The target is a four helix bundle protein with this sequence: MAKNDLSDRLLDLSAEVIQIVGRLRKTAAGRHIGNQLIRSGTSAGANYEEACAAESRADFIHKLQIVLKEVRECNYWLRLVAKTKLLPNNDRCLIALIQESMELTNIMAKSIVTAKRS

The starting nanobody (both chains are numbered sequentially): QVQLVESGGGMVQPGGSLRLSCAASGFDFSDYAMSWVRRAPGKGPEWVSVIWGVYGNTSYADSVEGRFTISRDNAKNTLYLQMNSLKPEDTALYYCARVFIGKGGLRVKYWGQGTQVTVSS

Predicted complex (target, then binder):
Amino acid sequence: MAKNDLSDRLLDLSAEVIQIVGRLRKTAAGRHIGNQLIRSGTSAGANYEEACAAESRADFIHKLQIVLKEVRECNYWLRLVAKTKLLPNNDRCLIALIQESMELTNIMAKSIVTAKRS
Amino acid sequence: QVQLVESGGGMVQPGGSLRLSCAASGFDFSDYAMSWVRRAPGKGPEWVSVIWGVYGNTSYADSVEGRFTISRDNAKNTLYLQMNSLKPEDTALYYCARVFIGKGGLRVKYWGQGTQVTVSS
């Protein structure tokens, strides 16, 4: 159940990233940041599914490190959206996504530490 | 199974204080954002406050900011709402909620049964 919960959270993140990208201002910067945001936000969940299918502890840790990188990058692009006002800073979805990607970054980092110790 | 059990409600005079508690079980409490939502008689649900799991960031509805404080004890799997300077319009059934990212921001995934708060002379 815990693995399914985390899988679901990353899928929800991906879905809401796709929705928020559709609402970015239609400028060259909005297109570029939107593309980066979609790639990183959707890759996090996809790589987590690969980690769940890992064949060894070393493989699992390596795959989780990829997930961590993607979620951290997703958080960066979301914060850049806010800073450049490609959406209003008070947009509820944007605020929630920034906080959720921060939470997932910490959870991935903790999971990697735990996996290295076992 | 996810369980959220609220307590600490009661009757109090205007200007008084109450502390609500919510015992959480069936999930890794510290990994989830938690919220208080209230339903006044004859009205729909009103979001009160949210607290994030890992970093503990908080947000409040304008109507309660400065008077209510949300907090959590991750070691005890417990969510709290300290309510000060209570007004008659704070009378409501108060629910503990686990929230998730959805369309429009945060949405409730699991509710408790609620605890009644009544503020009257």

Every structure and binding effect described here was computed rather than measured.

## Variant 1: G53→A

The edit G53→A, in the binder's CDR2, was predicted to stabilize the complex, and this variant became the current lead. Glycine and alanine both made a backbone hydrogen bond to target E103, while nearby binder Y55 lost its hydrogen bond to target N106. These contacts don't explain the gain, though alanine's more restricted backbone may have steadied the loop.

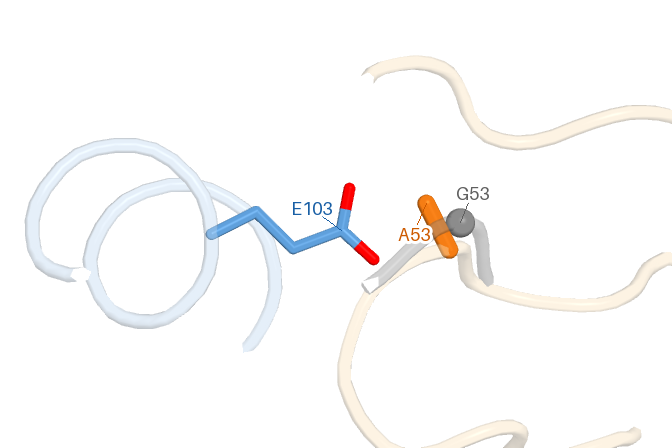
G53→A beside target E103, with the old side chain gray, the new one orange and the target's residues blue. Only one of the repeated predictions is pictured each time, with dashes for its possible hydrogen bonds; the text goes by what most predictions agree on, which may be fewer bonds.

## Variant 2: I101→V and G105→P

With I101→V and G105→P in CDR3, predicted binding was far weaker than for the current lead, and neither edit was kept. Binder I101 had rested against target E16, A96 and E100, while binder G105 had grazed target C93 and A96. The variant could not be placed reliably on the target. Valine offers less surface and proline constrains the backbone, so either could have been responsible.

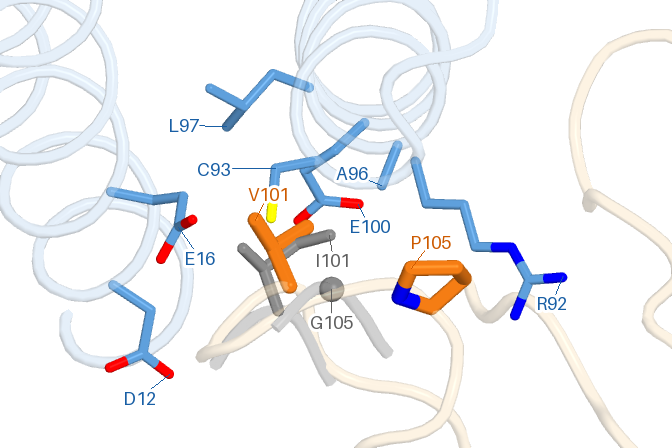
I101→V and G105→P, with target residues including E16, C93, A96 and E100.

## Variant 3: R98→L and I101→L

Pairing R98→L with I101→L in CDR3 strengthened predicted binding, and both edits joined the current lead. Binder R98 had formed a salt bridge with target D5, whereas its replacement had no consistent partner. Binder L101 kept isoleucine's contacts with target E16, A96 and E100 and added D12, L13 and L97. Elsewhere, binder W47 met target R92, and binder R107 formed a salt bridge with target D12.

Leucine branches farther from the backbone than isoleucine, which may have helped position 101 reach the target's leucines. The two edits were never separated, however, so neither can take the credit alone.

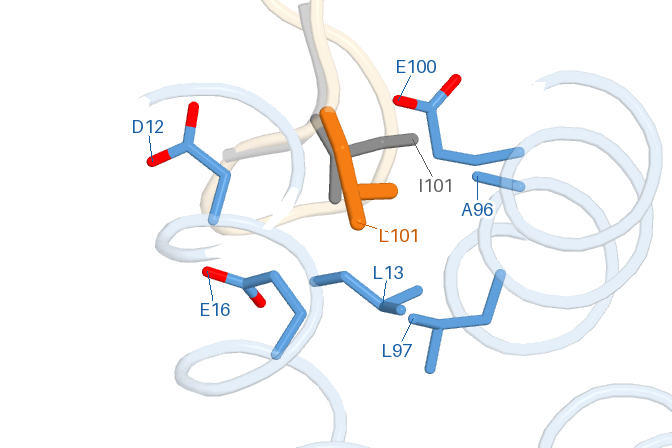
I101→L among target D12, L13, E16, A96, L97 and E100.

## Variant 4: V54→I and G104→R

Together, V54→I in CDR2 and G104→R in CDR3 were predicted to destabilize the complex severely, so the current lead stood. Binder V54 had lain against target E103 and N106, with a backbone hydrogen bond to E103, and binder G104 had brushed target R92 and C93. No dependable binding arrangement emerged afterward. Added bulk at either position, or lost flexibility at 104, could have been the cause.

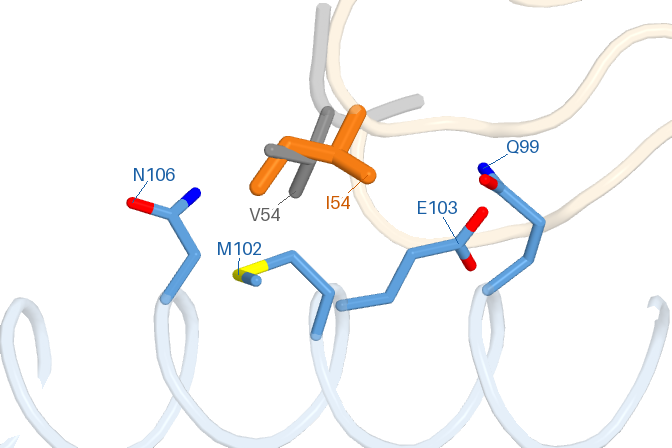
V54→I near target Q99, M102, E103 and N106.

## Variant 5: N57→H and G104→A

Combining N57→H in CDR2 with G104→A in CDR3 gave much weaker predicted binding, and both were dropped. Binder N57 had hydrogen-bonded to target Q99, but the variant's placement was too uncertain to assign new contacts. Histidine may not have matched the amide's geometry. Both variants that replaced binder G104 fared badly, hinting that the loop needs glycine there, although each carried a second edit.

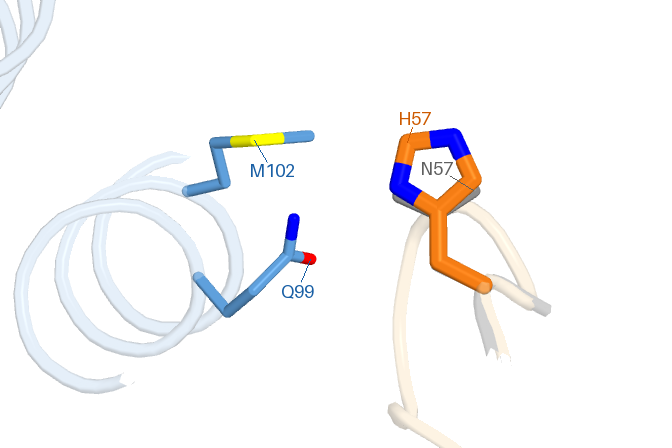
N57→H near target Q99 and M102, with the variant laid onto the earlier design's pose.

## Variant 6: F100→T

The CDR3 edit F100→T made predicted binding far stronger and was carried into the current lead. Both side chains made only glancing contact with target R9 and D12. Elsewhere, binder K109 gained a salt bridge with target D5, and binder W47 lost contact with target R92. The contacts at 100 don't explain so large a gain. A small polar residue may have suited these charged surroundings better than an aromatic ring, or let the loop settle differently.

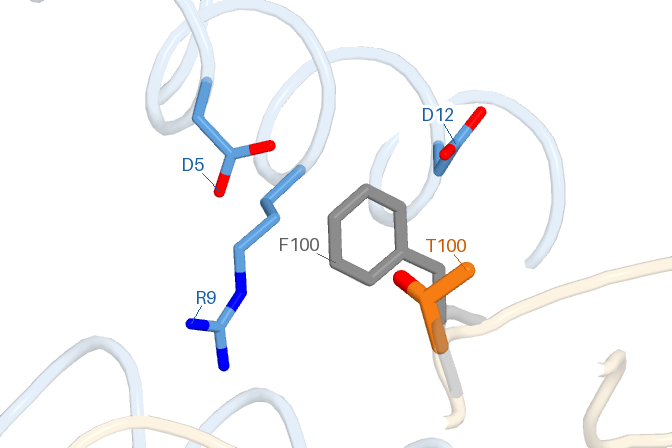
F100→T with target D5, R9 and D12.

## Variant 7: G102→R

Predicted binding became far weaker with G102→R in CDR3, so glycine stayed. It had lightly touched target E16, and arginine only skimmed target D12 and E16, forming no salt bridge. The backbones of binder K103 and G104 gained hydrogen bonds to target E16, but binder L101 lost target D12 and A96, and binder L106 also lost A96. The new polar contacts apparently did not repay the disturbed packing.

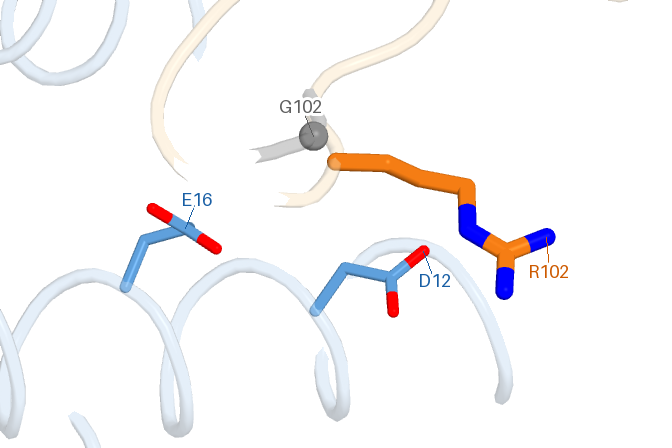
G102→R beside target D12 and E16.

## Variant 8: Y110→I

At the end of CDR3, Y110→I left predicted binding about the same and was not adopted. The tyrosine had leaned on target M1, whereas isoleucine made no lasting contact. That interaction with the target's N-terminal loop residue probably contributed little.

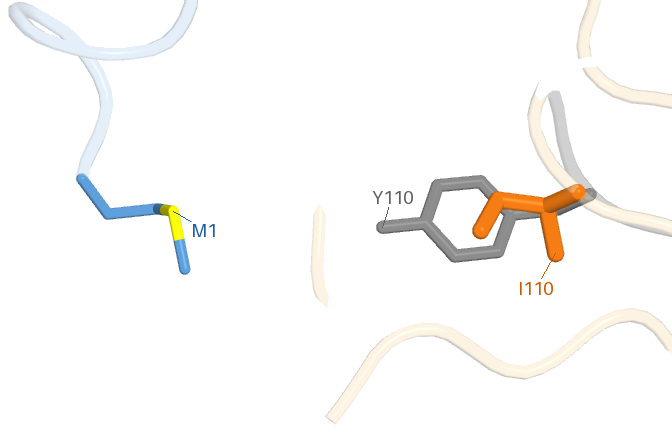
Y110→I near target M1.

## Variant 9: L101→W

The edit L101→W in CDR3 was predicted to destabilize the complex greatly, and the current lead kept leucine. Binder L101 had spanned two helical stretches of the target, touching D12 and L13 on one and A96, L97 and E100 on the other. With tryptophan, no trustworthy bound structure was obtained. Its rigid double ring was probably too large for that space.

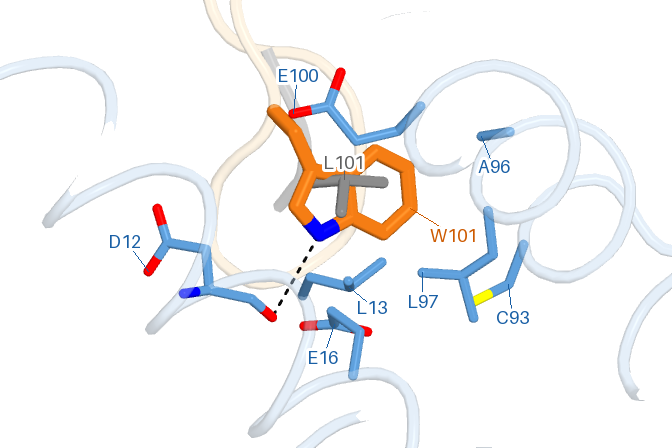
L101→W among target residues including L13, A96, L97 and E100.

## Variant 10: Y55→N

Predicted binding was essentially unchanged by Y55→N in CDR2, and the current lead stayed as it was. The tyrosine had rested on target M102, which asparagine scarcely reached. Aromatic rings often pair well with methionine, but this pairing appeared dispensable.

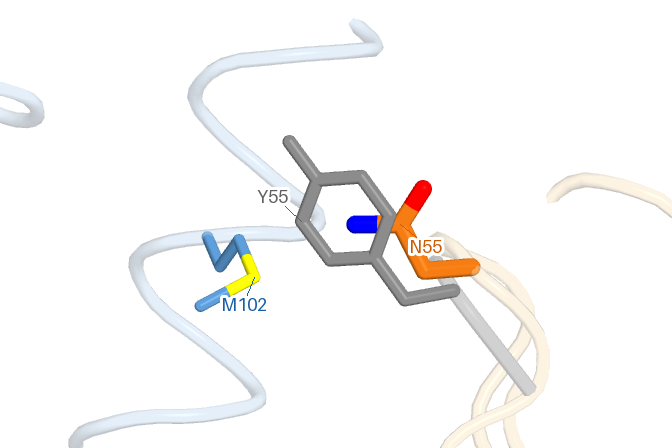
Y55→N beside target M102.

## Variant 11: A53→V and V54→F

The adjacent CDR2 edits A53→V and V54→F sharply weakened predicted binding and were discarded. The nanobody took up a different pose. Binder position 53 lost its backbone hydrogen bond to target E103, and position 54, previously against target M102, E103 and N106, kept only M102. This part of the loop may lie too close to the helix to accept both larger residues, though their separate effects are unknown.

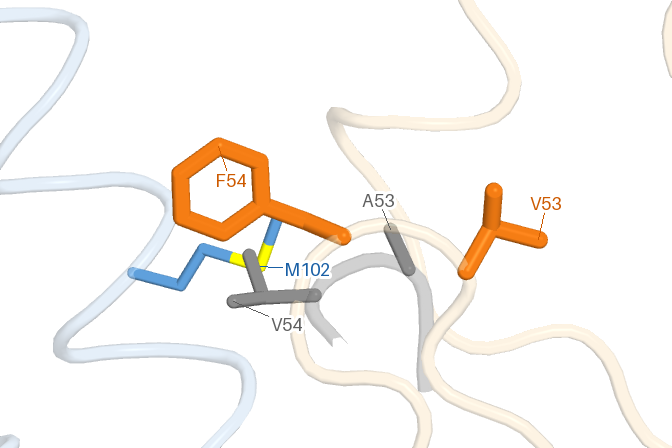
A53→V and V54→F with target M102, the old binder laid onto the new pose.

## Variant 12: W52→Y and K103→G

A variant carrying W52→Y in CDR2 and K103→G in CDR3 had weaker predicted binding and was set aside. Binder W52 had covered target I95, Q99 and E103, but tyrosine reached only Q99. Binder V54 also lost target N106, and binder N57 lost its hydrogen bond to target Q99. In CDR3, where K103 had only grazed target E16, binder G103 and G104 made backbone hydrogen bonds to it. The smaller ring is a plausible cause, but this pair did not isolate it.

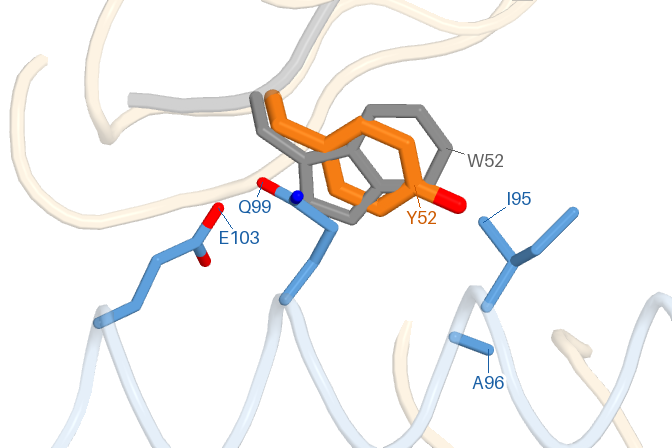
W52→Y with target I95, A96, Q99 and E103.

## Variant 13: D31→E

In CDR1, D31→E made no appreciable difference to predicted binding and was not retained. Glutamate preserved the backbone hydrogen bond to target R9 and the contact with target I107, but lost the salt bridge to target K110. Binder V54 also lost touch with target M102. The salt bridge therefore seemed to add little, as is common for ion pairs exposed to water.

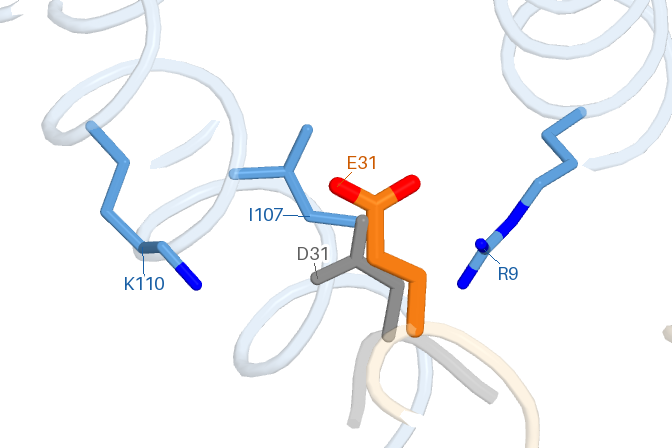
D31→E with target R9, I107 and K110.

## Variant 14: W52→F

On its own, W52→F in CDR2 was predicted to destabilize the complex, so tryptophan remained. Like tyrosine, phenylalanine held on to target Q99 but lost I95 and E103. Binder Y32 also stopped packing against target D5. This single edit suggests that tryptophan's breadth mattered, since one ring could not cover the same successive turns of the helix.

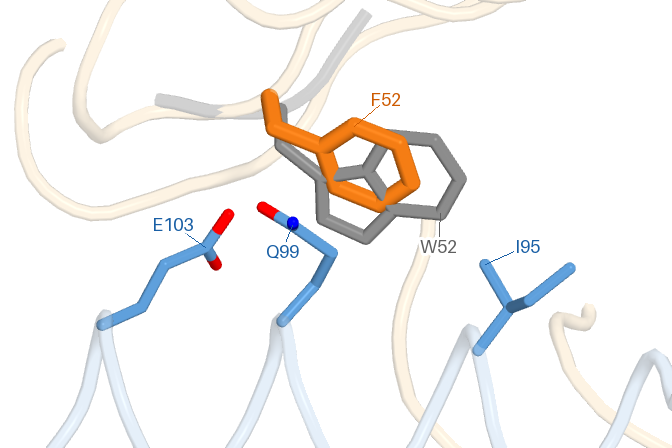
W52→F against target I95, Q99 and E103.

## Variant 15: G26→Y

The CDR1 edit G26→Y was roughly neutral for predicted binding, leaving the current lead in place. Glycine had been in marginal contact with target M1, and tyrosine found no steady partner. At the rim of the interface, the extra bulk apparently neither helped nor interfered.

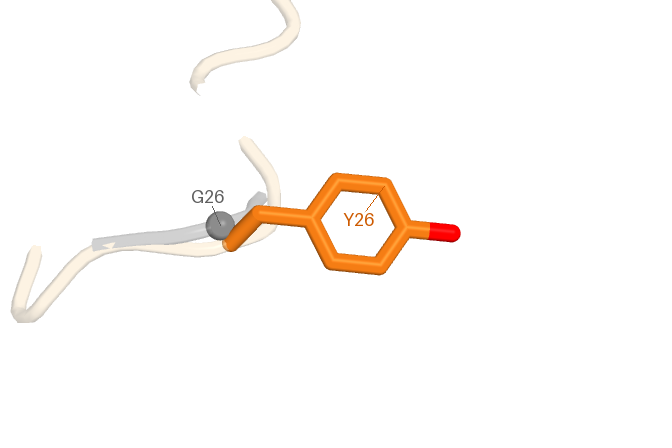
G26→Y, with no target residue close enough to be drawn.

## Variant 16: W52→L

Much weaker predicted binding followed W52→L in CDR2, and the edit was rejected. The pose shifted, with leucine touching target I95 and I98 instead of I95, Q99 and E103. Binder D31 lost target R9, I107 and K110 and made a backbone hydrogen bond to target Q99, while binder Y32 and A33 settled against target E103 and Q99, respectively. Leucine cost more than phenylalanine had, suggesting that a flat aromatic face helped hold the nanobody in register.

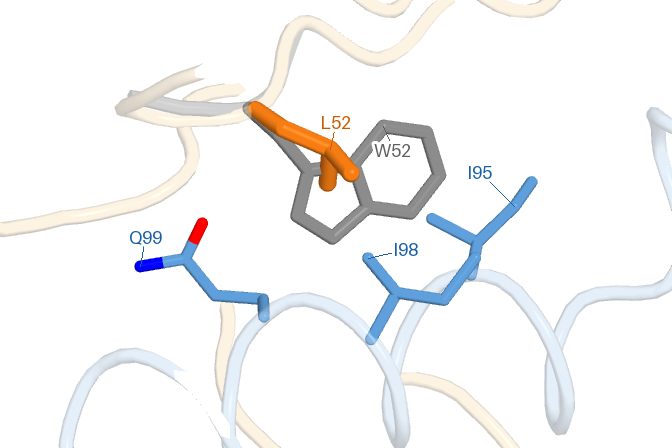
W52→L with target I95, I98 and Q99, the old binder laid onto the new pose.

## Variant 17: R107→P

Introducing R107→P into CDR3 was predicted to destabilize the complex heavily, and arginine was kept. In the current lead, binder R107 only brushed target D12, yet the proline variant had no well-defined position on the target. So slight a contact hardly explains the loss. More likely, proline's restricted backbone and missing amide hydrogen disrupted the loop's shape.

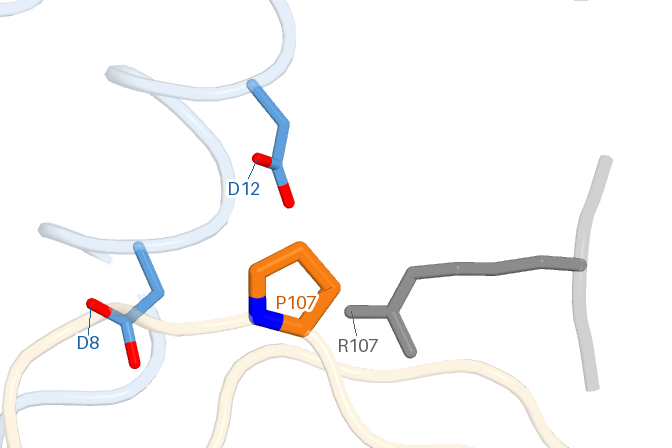
R107→P near target D8 and D12, with the variant laid onto the earlier design's pose.

## Variant 18: L101→R

With L101→R in CDR3, predicted binding fell far below that of the current lead, which stayed unchanged. Leucine's contacts with target D12, L13, A96, L97 and E100 gave way to an unreliable placement. The acidic neighbors might seem to invite arginine, but target L13, A96 and L97 are nonpolar, and fitting a long, charged side chain among them was probably costly.

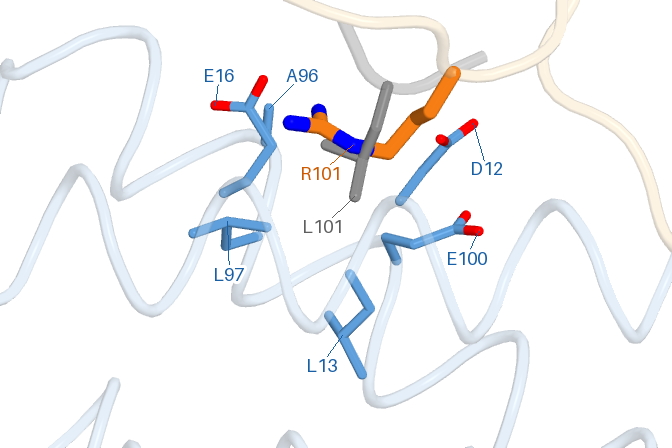
L101→R among target D12, L13, E16, A96, L97 and E100.

## The overall best design

Variant 6 ranked best, carrying G53→A, R98→L, F100→T and I101→L. Its predicted binding was far stronger than that of the starting design, and its interface was modeled with confidence.

Its sequence: QVQLVESGGGMVQPGGSLRLSCAASGFDFSDYAMSWVRRAPGKGPEWVSVIWAVYGNTSYADSVEGRFTISRDNAKNTLYLQMNSLKPEDTALYYCALVTLGKGGLRVKYWGQGTQVTVSS

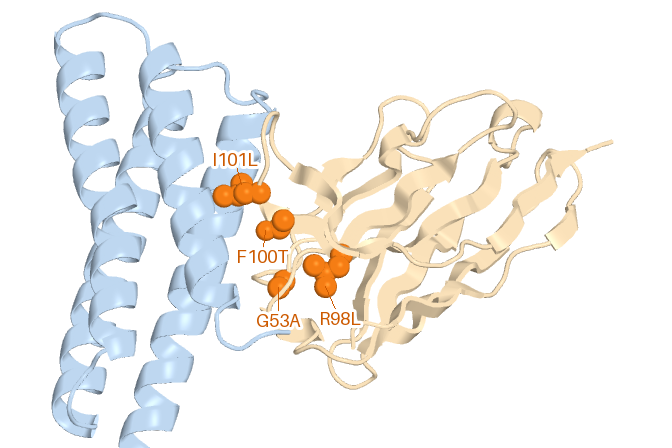
The whole final complex, with the target pale blue, the binder pale orange and the side chains that differ from the start as orange spheres.

## What this target wants from a binder

The predictions favor two nonpolar anchors on the binder. Leucine at 101 fits against target L13, A96 and L97, flanked by D12 and E100. Tryptophan at 52 lies across target I95, Q99 and E103, and none of the smaller replacements tried matched it.

Around those anchors, they favor compact residues: alanine at binder 53, whose backbone bonds to target E103, and threonine over phenylalanine at binder 100. The best design also kept binder V54 against target M102, E103 and N106, and binder N57 bonded to target Q99, though neither was tested alone. Binder D31, Y32 and K109 supplied polar contacts to target R9 and D5. Binder positions 26, 31, 55 and 110 each tolerated the one replacement tried.

The predictions argue against tryptophan or arginine at binder 101, arginine at 102 and proline at 107. With less certainty, because the edits came in pairs, they also discourage enlarging binder A53 and V54 together or replacing G104 or G105. Preserving the anchors' packing appears to matter more for predicted binding than adding positive charge near the target's acidic residues.